Computed optimisation of a nanobody against an Hsp90 ATPase activator family protein

The target was the Activator of Hsp90 ATPase 1 family protein, from Bacteria.

Target sequence: MIIHQEALIDASPADVYEVLTDGQKFAAATGMPARLGDREGETFSIFDGRVEGRQVELVRGERIVQAWRFGAAHPSCWDAGVYSVVRFTLAAQEGGTRFVIDHTGVPAEWLEHISGGYPTFYQQPLERYFAALARS
Starting nanobody: EVQLQESGGGLVQAGGSLRLSCAASGSISNFFVMGWYRQAPGKQREVVAVIFSGGSTKYVDSVKGRFTISRDNAKNTVYLQMNSLKPEDTAVYYCNVVKNWFTEPEEWGKGTLVTVSS

Predicted structure:
Amino acid sequence: MIIHQEALIDASPADVYEVLTDGQKFAAATGMPARLGDREGETFSIFDGRVEGRQVELVRGERIVQAWRFGAAHPSCWDAGVYSVVRFTLAAQEGGTRFVIDHTGVPAEWLEHISGGYPTFYQQPLERYFAALARS
Amino acid sequence: EVQLQESGGGLVQAGGSLRLSCAASGSISNFFVMGWYRQAPGKQREVVAVIFSGGSTKYVDSVKGRFTISRDNAKNTVYLQMNSLKPEDTAVYYCNVVKNWFTEPEEWGKGTLVTVSS
Repeated sequence: MIIHQEALIDASPADVYEVLTDGQKFAAATGMPARLGDREGETFSIFDGRVEGRQVELVRGERIVQAWRFGAAHPSCWDAGVYSVVRFTLAAQEGGTRFVIDHTGVPAEWLEHISGGYPTFYQQPLERYFAALARS
Repeated sequence: EVQLQESGGGLVQAGGSLRLSCAASGSISNFFVMGWYRQAPGKQREVVAVIFSGGSTKYVDSVKGRFTISRDNAKNTVYLQMNSLKPEDTAVYYCNVVKNWFTEPEEWGKGTLVTVSS
């Protein structure tokens, strides 16, 4: 594994899964436009088009596997046909979710940048999203 | 906000060389990617070369082996060494930087004209 990170999210695995597979919820959590759904094989565009990809395997409440590429429309983009694979694993842990990120196949020049981004673009947005719901 | 200042353009004969420089103002020296782009009259802007924070580079095929991109992170400066220049390299050359791919728009310089005469 090239990138491995874990976080505890104060929400059920089913609720975390929904935010990660629903474009409106994902956009609400991240603050950035997203076109994203919950069908295997469906393409998606997240972070206002900065990441494009395809849903590879979806096991509701348990696992999300995606093919990602960065900057498809930008000159620093990945070479044609180059995709990385992201696996999100969700496991129930004492009233919440152990959220596991495994990301393989990242081009070397992007590795540190992508790894450093996960706290800001996944962990913290998810925490804020569910904290806001608990207050309402 | 980042301000970019290009320099080094001018008129040169085919086969000659030029070195472009682009200094980025500000207190931040951790740009993820810096690059050079060009636009000839009546054409779309195209990438020439990019360099990542770790030193990896990419070039458009038409300049590979002739142009070299480099960066000095301490000075927030990116360079383009252009050798064996051809008339088709004539264009306005623009500096571009991206601090953070996920959250920030790219920033562009005003451009510097390179004219290669035959």

Every structure described here was computed, and every statement about binding is a prediction drawn from such models, not a measurement.

1. The first candidate carried four substitutions in the starting design: F52Y and K58M in CDR2, and N100F and E106L in CDR3. Phe52 had lain against the target's Glu109 and Trp110, Lys58 had formed a salt bridge with its Asp79, Asn100 had rested on its His113, and Glu106 had hydrogen-bonded to its His74. Our model suggested that the combination strongly hindered recognition of the target, so the starting design remained the current lead. No reliable placement emerged for the variant, and its new contacts are unknown. One likely factor is that methionine, being uncharged, cannot pair with Asp79, but the four effects cannot be separated.

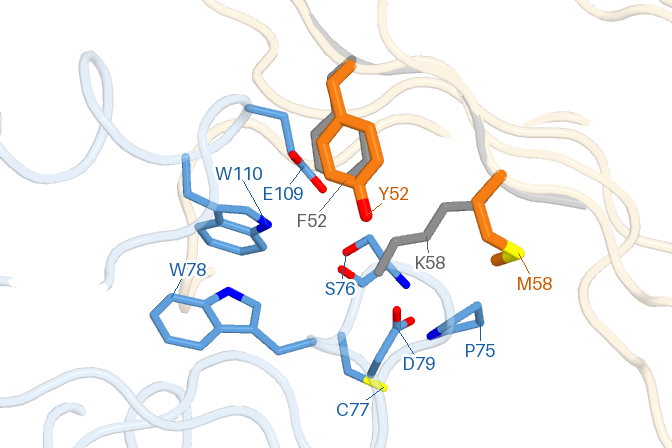
Close-up of F52Y and K58M laid onto the earlier design's pose, near target residues Asp79, Glu109 and Trp110, with old side chains in gray, new ones in orange and the target in blue. Here and below, any dashes link polar atoms that lie close in one sampled model; the text goes by what most predictions agree on, which may be fewer bonds.

2. The second candidate made a single substitution in the starting design, N100Y in CDR3. Asn100 had packed against the target's His113. With N100Y, binding to the target was predicted to be poorer, and the current lead was unchanged. The model could not place the variant with confidence. Tyrosine is much bulkier than asparagine, so crowding beside His113 is a plausible cause.

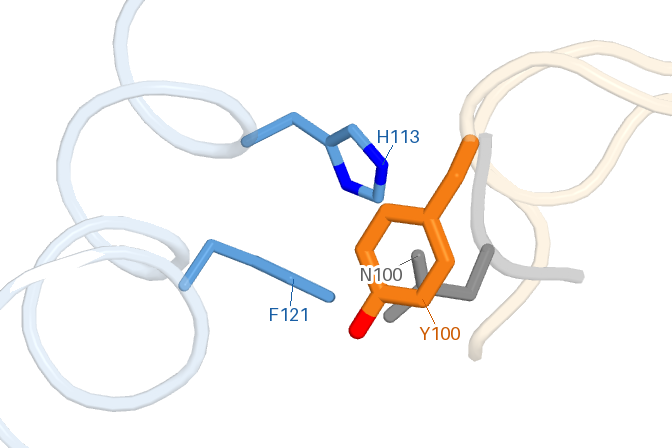
Close-up of N100Y laid onto the earlier design's pose, with target residues His113 and Phe121.

3. The third candidate combined F52Q in CDR2 with N100P, F102I and E104L in CDR3, again in the starting design. Phe52 had contacted the target's Glu109 and Trp110, and Asn100 its His113. Phe102 had packed among the target's Phe70, His113, Ile114 and Phe121 while its backbone hydrogen-bonded to Arg50, and Glu104 had made only slight contact with Arg50. Together, these substitutions were predicted to weaken binding severely, and the starting design stayed in the lead. Again, no trustworthy pose was obtained. Isoleucine lacks the aromatic ring that Phe102 had placed among the target's own rings, which may have contributed, although no single substitution can be blamed.

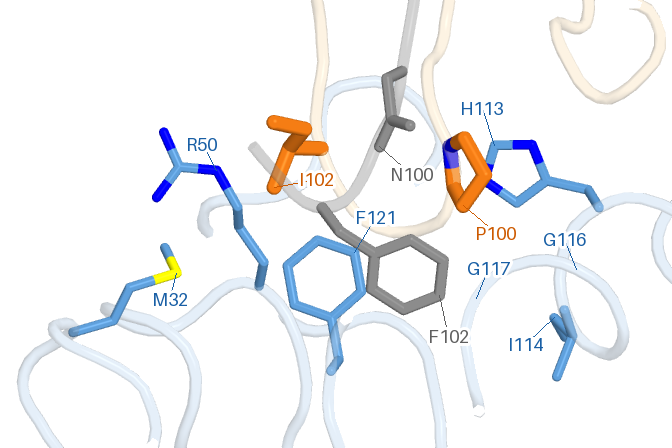
Close-up of N100P and F102I, with target residues including Arg50, His113, Ile114 and Phe121.

4. The fourth candidate paired K58N in CDR2 with F102W in CDR3. In the starting design, still the current lead, Lys58 had bridged to the target's Asp79, and Phe102 had held the contacts described above. Our model suggested that the pair greatly hindered recognition, and the lead did not change. The binding pose was left unresolved. Tryptophan is larger than phenylalanine and may have fitted poorly in the same space, but the loss of the lysine's charge came with it.

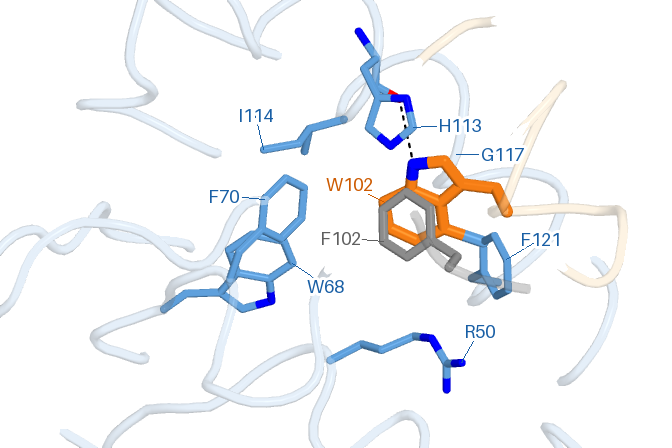
Close-up of F102W, with target residues including Arg50, Phe70, His113 and Phe121.

5. The fifth candidate introduced V33L in CDR1, F52L and S53R in CDR2, and V98L in CDR3 into the starting design. Val33 had packed on the target's Ser76, Phe52 on its Glu109 and Trp110, and Val98 on its His74, while Ser53 had no lasting contact. If these substitutions were made together, binding was likely to be better, and the candidate became the current lead. The binder shifted its pose. Leu52 kept both contacts of the old phenylalanine, Leu33 and Leu98 touched the target only lightly, and Arg53 formed a salt bridge with Glu112. Ser56 gained a hydrogen bond to Glu109, whereas Trp101 lost its backbone hydrogen bond to Arg50. The new pairing of opposite charges at Arg53 may have helped, but the four substitutions were not tested apart.

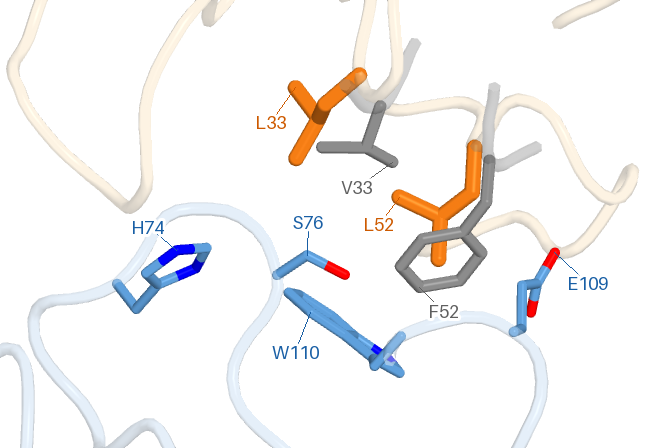
Close-up of V33L and F52L, with target residues His74, Ser76, Glu109 and Trp110.

6. The sixth candidate placed two histidines in CDR2 of the new lead, R53H and K58H. Arg53 had been bridged to the target's Glu112. Lys58 now packed on the target's Ser76, and its side chain hydrogen-bonded to the backbone of Cys77. The pair was predicted to weaken binding markedly, and the current lead was retained. The model gave no dependable pose. Histidine is shorter than arginine or lysine and usually carries little positive charge, so it may have been a poor substitute at either position.

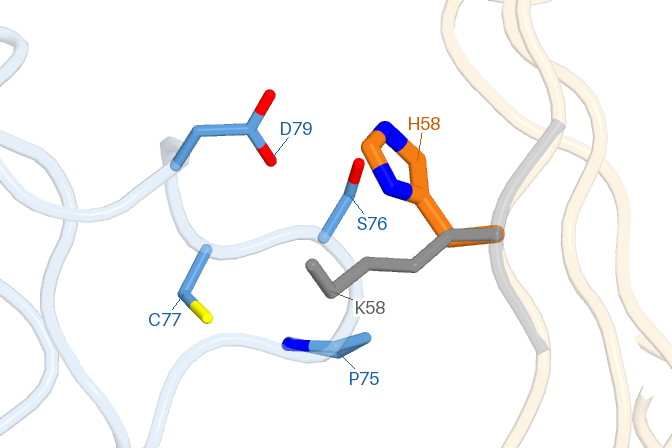
Close-up of K58H laid onto the earlier design's pose, with target residues Pro75, Ser76, Cys77 and Asp79.

7. The seventh candidate combined F32L in CDR1 with V50I, L52I and G54A in CDR2. In the current lead, Phe32 had packed on the target's Trp110 and His113, Val50 had made slight contact with Pro75 and Ser76, Leu52 had lain against Glu109 and Trp110, and the backbone of Gly54 had hydrogen-bonded to Glu109. Our model suggested that this set strongly hindered recognition of the target, and the lead stood. The variant's placement was too uncertain to read. All four new residues are nonpolar, so added polarity was not the cause. The lost aromatic ring at position 32 is one possibility among several.

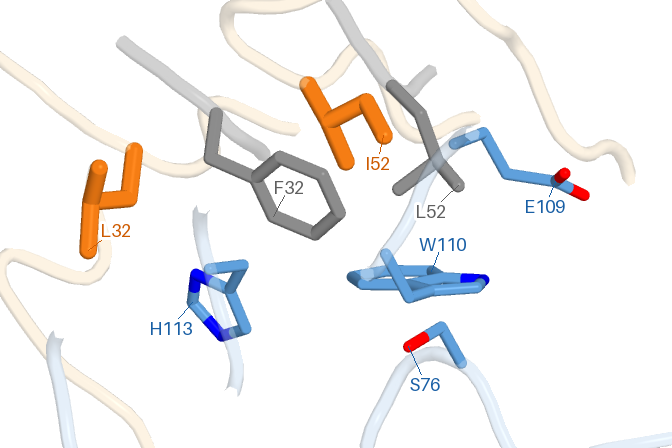
Close-up of F32L and L52I, with target residues Ser76, Glu109, Trp110 and His113.

8. The eighth candidate made one substitution in the current lead, T103Q in CDR3. Thr103 had only brushed the target's Phe121. If T103Q was made, binding was likely to be comparable, and the lead was kept as it was. Gln103 made the same light contact with Phe121. Both side chains are polar and uncharged, which is consistent with so small an effect.

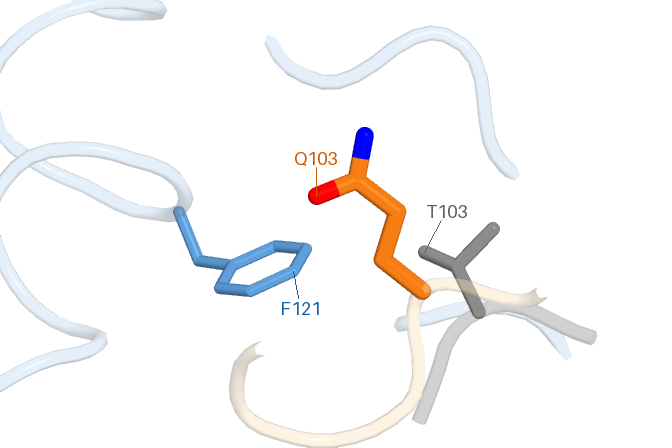
Close-up of T103Q, with target residue Phe121.

9. The ninth candidate combined F31Y in CDR1 with R53K in CDR2. In the current lead, Phe31 had no steady contact with the target, while Arg53 bridged to its Glu112. Together the substitutions were predicted to improve binding, and this candidate became the current lead. Yet neither Tyr31 nor Lys53 held a lasting contact in the new model. The salt bridge to Glu112 was therefore not essential to the prediction, and the contacts do not explain the gain.

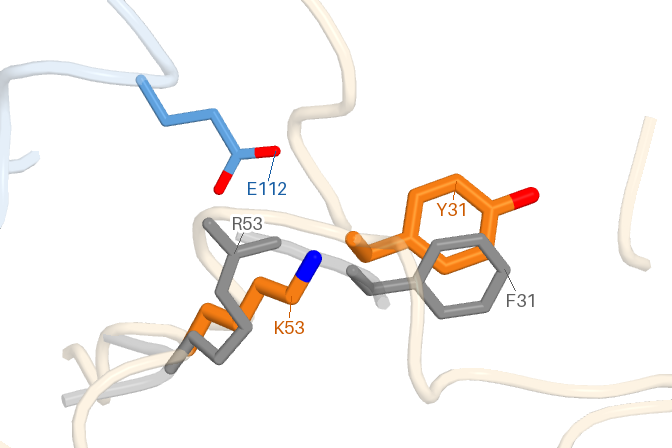
Close-up of F31Y and R53K, with target residue Glu112.

10. The tenth candidate joined G55L in CDR2 to F102L in CDR3. In the current lead, the backbone of Gly55 had hydrogen-bonded to the target's Glu109, and Phe102 had packed among residues including Met32, Phe47, Arg50, Phe70, His74 and Phe121. Our model suggested that the pair hindered recognition, and the lead was unchanged. Leu55 had no steady contact, and Leu102 kept only Phe47, Arg50 and Phe121. Lys58 regained its salt bridge with Asp79, but the side chain of Trp101 lost its hydrogen bond to the backbone of His113. Leucine's smaller, non-aromatic side chain probably filled the space around position 102 less well, though G55L may share the blame.

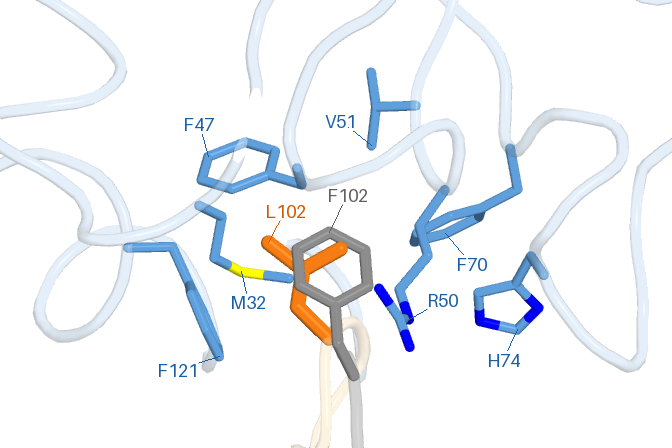
Close-up of F102L, with target residues including Met32, Arg50, Phe70, His74 and Phe121.

11. The eleventh candidate combined S56Q in CDR2 with W101F in CDR3. In the current lead, Ser56 had hydrogen-bonded to the target's Glu109 through both backbone and side chain. Trp101 had been buried among residues including Trp68, Phe70, Ile114, Tyr118 and Tyr122, with side-chain hydrogen bonds to the backbone of His113 and Ile114. With both substitutions made, binding was likely to be much poorer, and the lead was retained. Gln56 merely packed on Glu109, and the backbone hydrogen bond of Gly55 disappeared. Phe101 lay against a different group, including Arg50, His74 and Trp110. Phenylalanine has no polar group with which to replace the tryptophan's side-chain hydrogen bonds, a likely part of the loss.

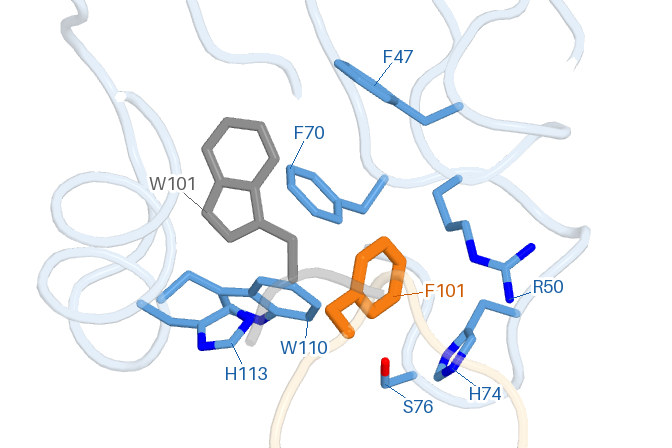
Close-up of W101F, with target residues including Arg50, Phe70, His74, Trp110 and His113.

12. The twelfth candidate carried L33V in CDR1, L52K in CDR2, and L98V and E104R in CDR3. In the current lead, Leu33 had packed on the target's Ser76, Leu52 on its Glu109 and Trp110, and Leu98 on its Pro75, while Glu104 had lightly touched its Arg50. The set was predicted to weaken binding severely, leaving the lead in place. No convincing pose was found. Arg104 would bring a positive charge towards Arg50, which may have been unfavourable, but the effect cannot be assigned to one substitution.

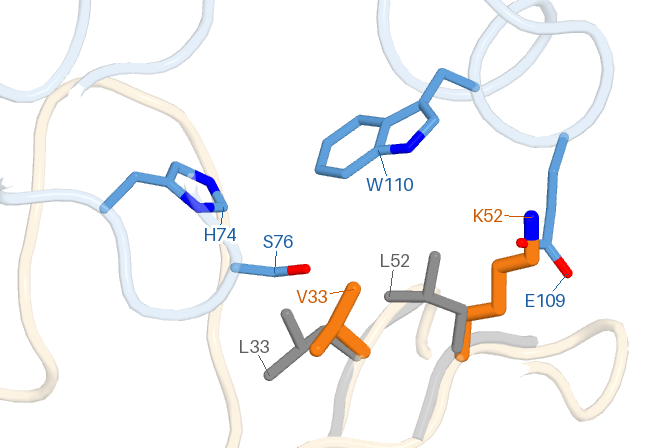
Close-up of L33V and L52K laid onto the earlier design's pose, with target residues His74, Ser76, Glu109 and Trp110.

13. The thirteenth candidate made two substitutions in CDR2, G54R and S56P. In the current lead, the backbones of both residues had hydrogen-bonded to the target's Glu109, as had the side chain of Ser56. Our model suggested that the pair strongly hindered recognition, and the lead did not move. Arg54 and Pro56 both packed on Glu109, but these hydrogen bonds were gone, as was that of Gly55. Proline lacks serine's hydroxyl group and could not restore the side-chain bond, which may explain part of the loss.

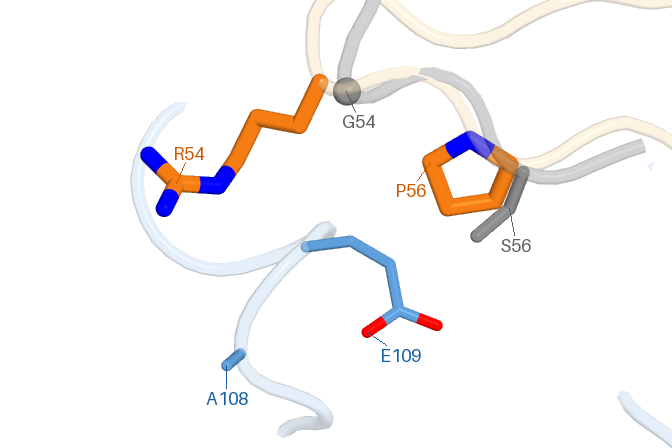
Close-up of G54R and S56P, with target residues Ala108 and Glu109.

14. The fourteenth candidate tested S56M alone in the current lead, where Ser56 held the same hydrogen bonds to the target's Glu109. If S56M was made, binding was likely to be much poorer, and the lead stayed as it was. Met56 packed on Glu109, while the backbone hydrogen bonds of Gly54 and Gly55 were also lost. Lys58 gained a salt bridge with Asp79, evidently without compensating. Methionine's side chain is a poor hydrogen-bonding partner for an acidic residue, a likely reason for the decline.

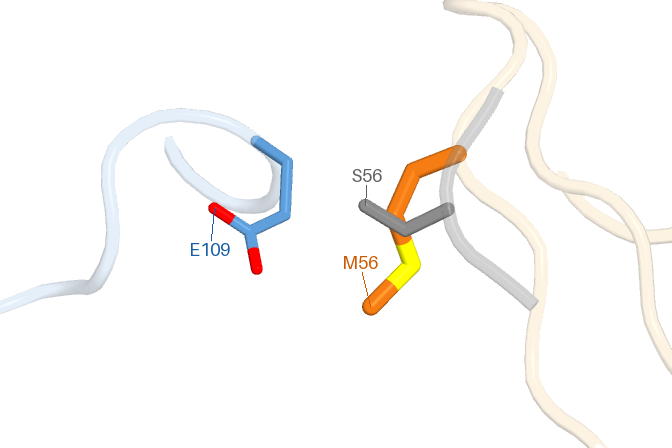
Close-up of S56M, with target residue Glu109.

15. The fifteenth candidate made only V50I in CDR2. In the current lead, Val50 had packed on the target's Pro75 and Ser76. This substitution was predicted to weaken binding greatly, and the lead was kept. The model yielded no firm pose. Isoleucine is just slightly larger than valine and equally nonpolar, so a tight fit at this position is the likeliest explanation.

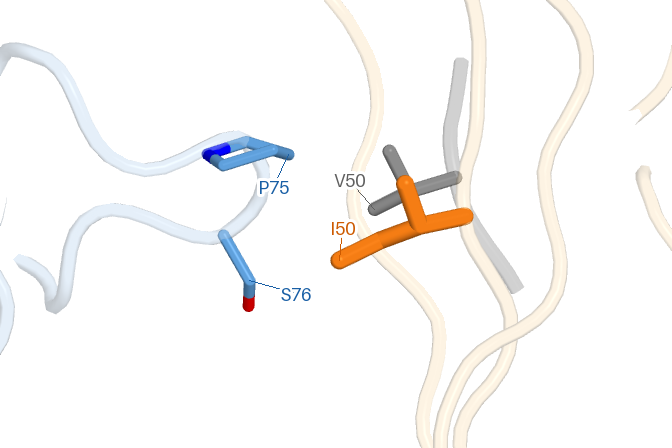
Close-up of V50I, with target residues Pro75 and Ser76.

16. The sixteenth candidate made P105V in CDR3 of the current lead. Pro105 had no steady contact with the target. Our model suggested that P105V enhanced recognition, and the candidate became the current lead. Val105 did not touch the target either. Instead, Lys58 gained packing on Ser76 and Cys77 and a salt bridge with Asp79. That charge pairing may have helped, but the contacts do not show how a change at position 105 produced it.

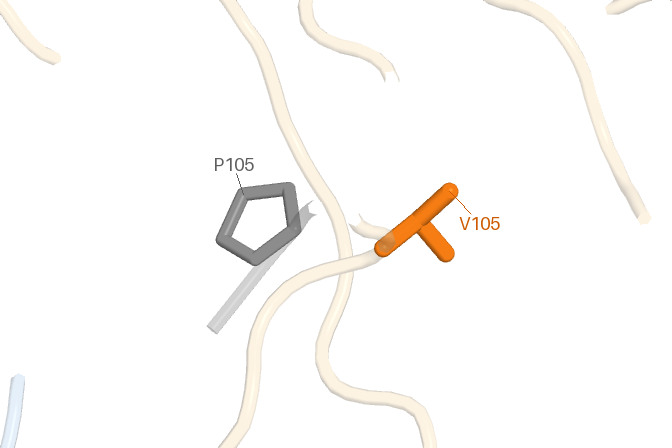
Close-up of P105V with the old binder laid onto the new pose, where no target residue lies close enough to be drawn.

17. The seventeenth candidate added N30R in CDR1 and T103Q in CDR3 to this lead. Neither Asn30 nor Thr103 had a steady contact with the target. With both made, binding was likely to be better, and the candidate became the current lead. Arg30 remained without a lasting contact, Gln103 lightly touched Met32 and Phe121, and Lys58 lost its packing on Ser76 and Cys77. T103Q alone had been neutral in an earlier lead, so N30R may have mattered more, but the contacts do not settle the point.

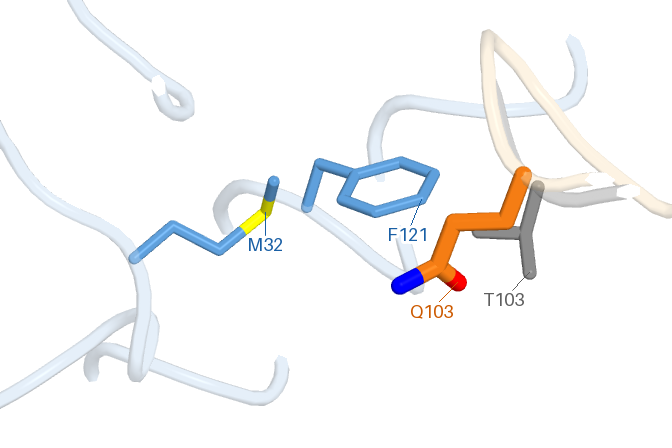
Close-up of T103Q, with target residues Met32 and Phe121.

18. The eighteenth candidate combined S56R in CDR2 with N100Q in CDR3. In the current lead, Ser56 had kept its hydrogen bonds to the target's Glu109, and Asn100 had packed on its Phe121. The pair was predicted to weaken binding severely, and the lead was unchanged. Arg56 formed a salt bridge with Glu109, and Gln100 gained hydrogen bonds to His113 and Thr120, but the backbone hydrogen bonds of Gly54 and Gly55 were lost. Arginine is far larger than serine and may have displaced the loop.

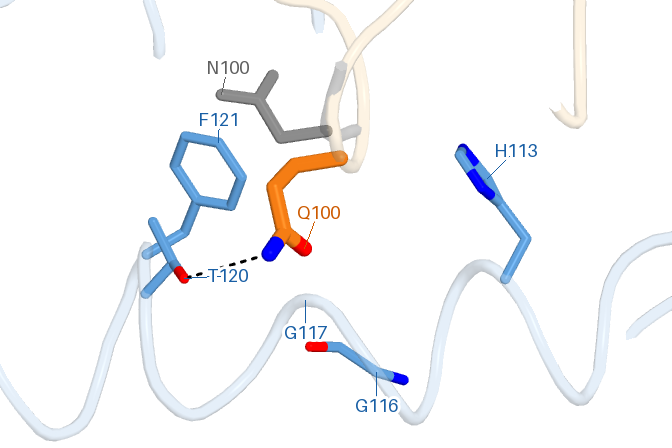
Close-up of N100Q, with target residues including His113, Thr120 and Phe121.

The seventeenth candidate was thus the overall best, and it was predicted to bind far better than the starting design. It differed from that design by N30R, F31Y, V33L, F52L, S53K, V98L, T103Q and P105V.

Final nanobody: EVQLQESGGGLVQAGGSLRLSCAASGSISRYFLMGWYRQAPGKQREVVAVILKGGSTKYVDSVKGRFTISRDNAKNTVYLQMNSLKPEDTAVYYCNVLKNWFQEVEEWGKGTLVTVSS

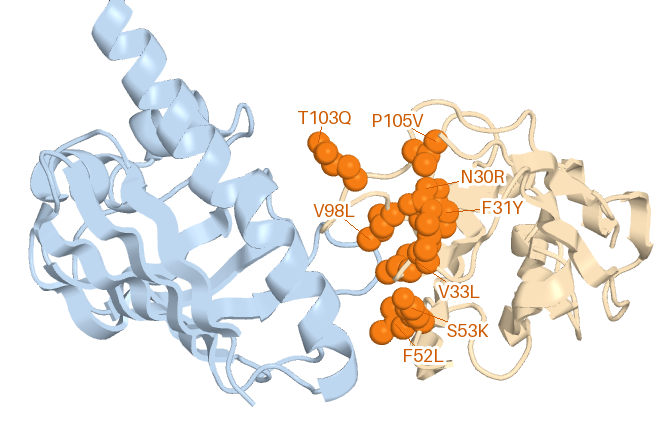
The whole final complex, with the target in pale blue, the binder in pale orange and the side chains that differ from the start as orange spheres.

The predictions favored a binder whose CDR3 offers two aromatic residues to this target. Trp101 sat deepest, among Trp68, Phe70, Ile114, Phe121 and their neighbours, and also formed hydrogen bonds. Phe102 lay near Met32, Phe47 and Arg50. Every replacement tried at either position accompanied a loss, though always beside another substitution. Asn100 was best kept: tyrosine alone was predicted to be harmful.

In CDR2, the target's Glu109 favored a small, compact loop. Gly54, Gly55 and Ser56 met it with hydrogen bonds, and every larger residue tried at position 56 lost ground, methionine on its own. A salt bridge or simple packing there did not make up for the loss. Val50 should stay valine, since even isoleucine was predicted to be costly. Leucine served well at position 52 beside Glu109 and Trp110, whereas tyrosine, glutamine, isoleucine and lysine appeared only in losing combinations. Lysine was the safest choice at position 58, near Asp79 and Cys77, although its replacements were never tested alone and its salt bridge also appeared in poorer candidates.

Leucine at positions 33 and 98 and phenylalanine at position 32 supplied nonpolar surface towards Pro75 and Trp110, with the evidence again coming from combinations. At the edge, positions 30, 31, 53, 103 and 105 tolerated change, and some changes there accompanied predicted gains that the contacts leave unexplained. The predictions therefore advise against enlarging the Glu109 loop, crowding Val50 or Asn100, or giving up the aromatic pair in CDR3.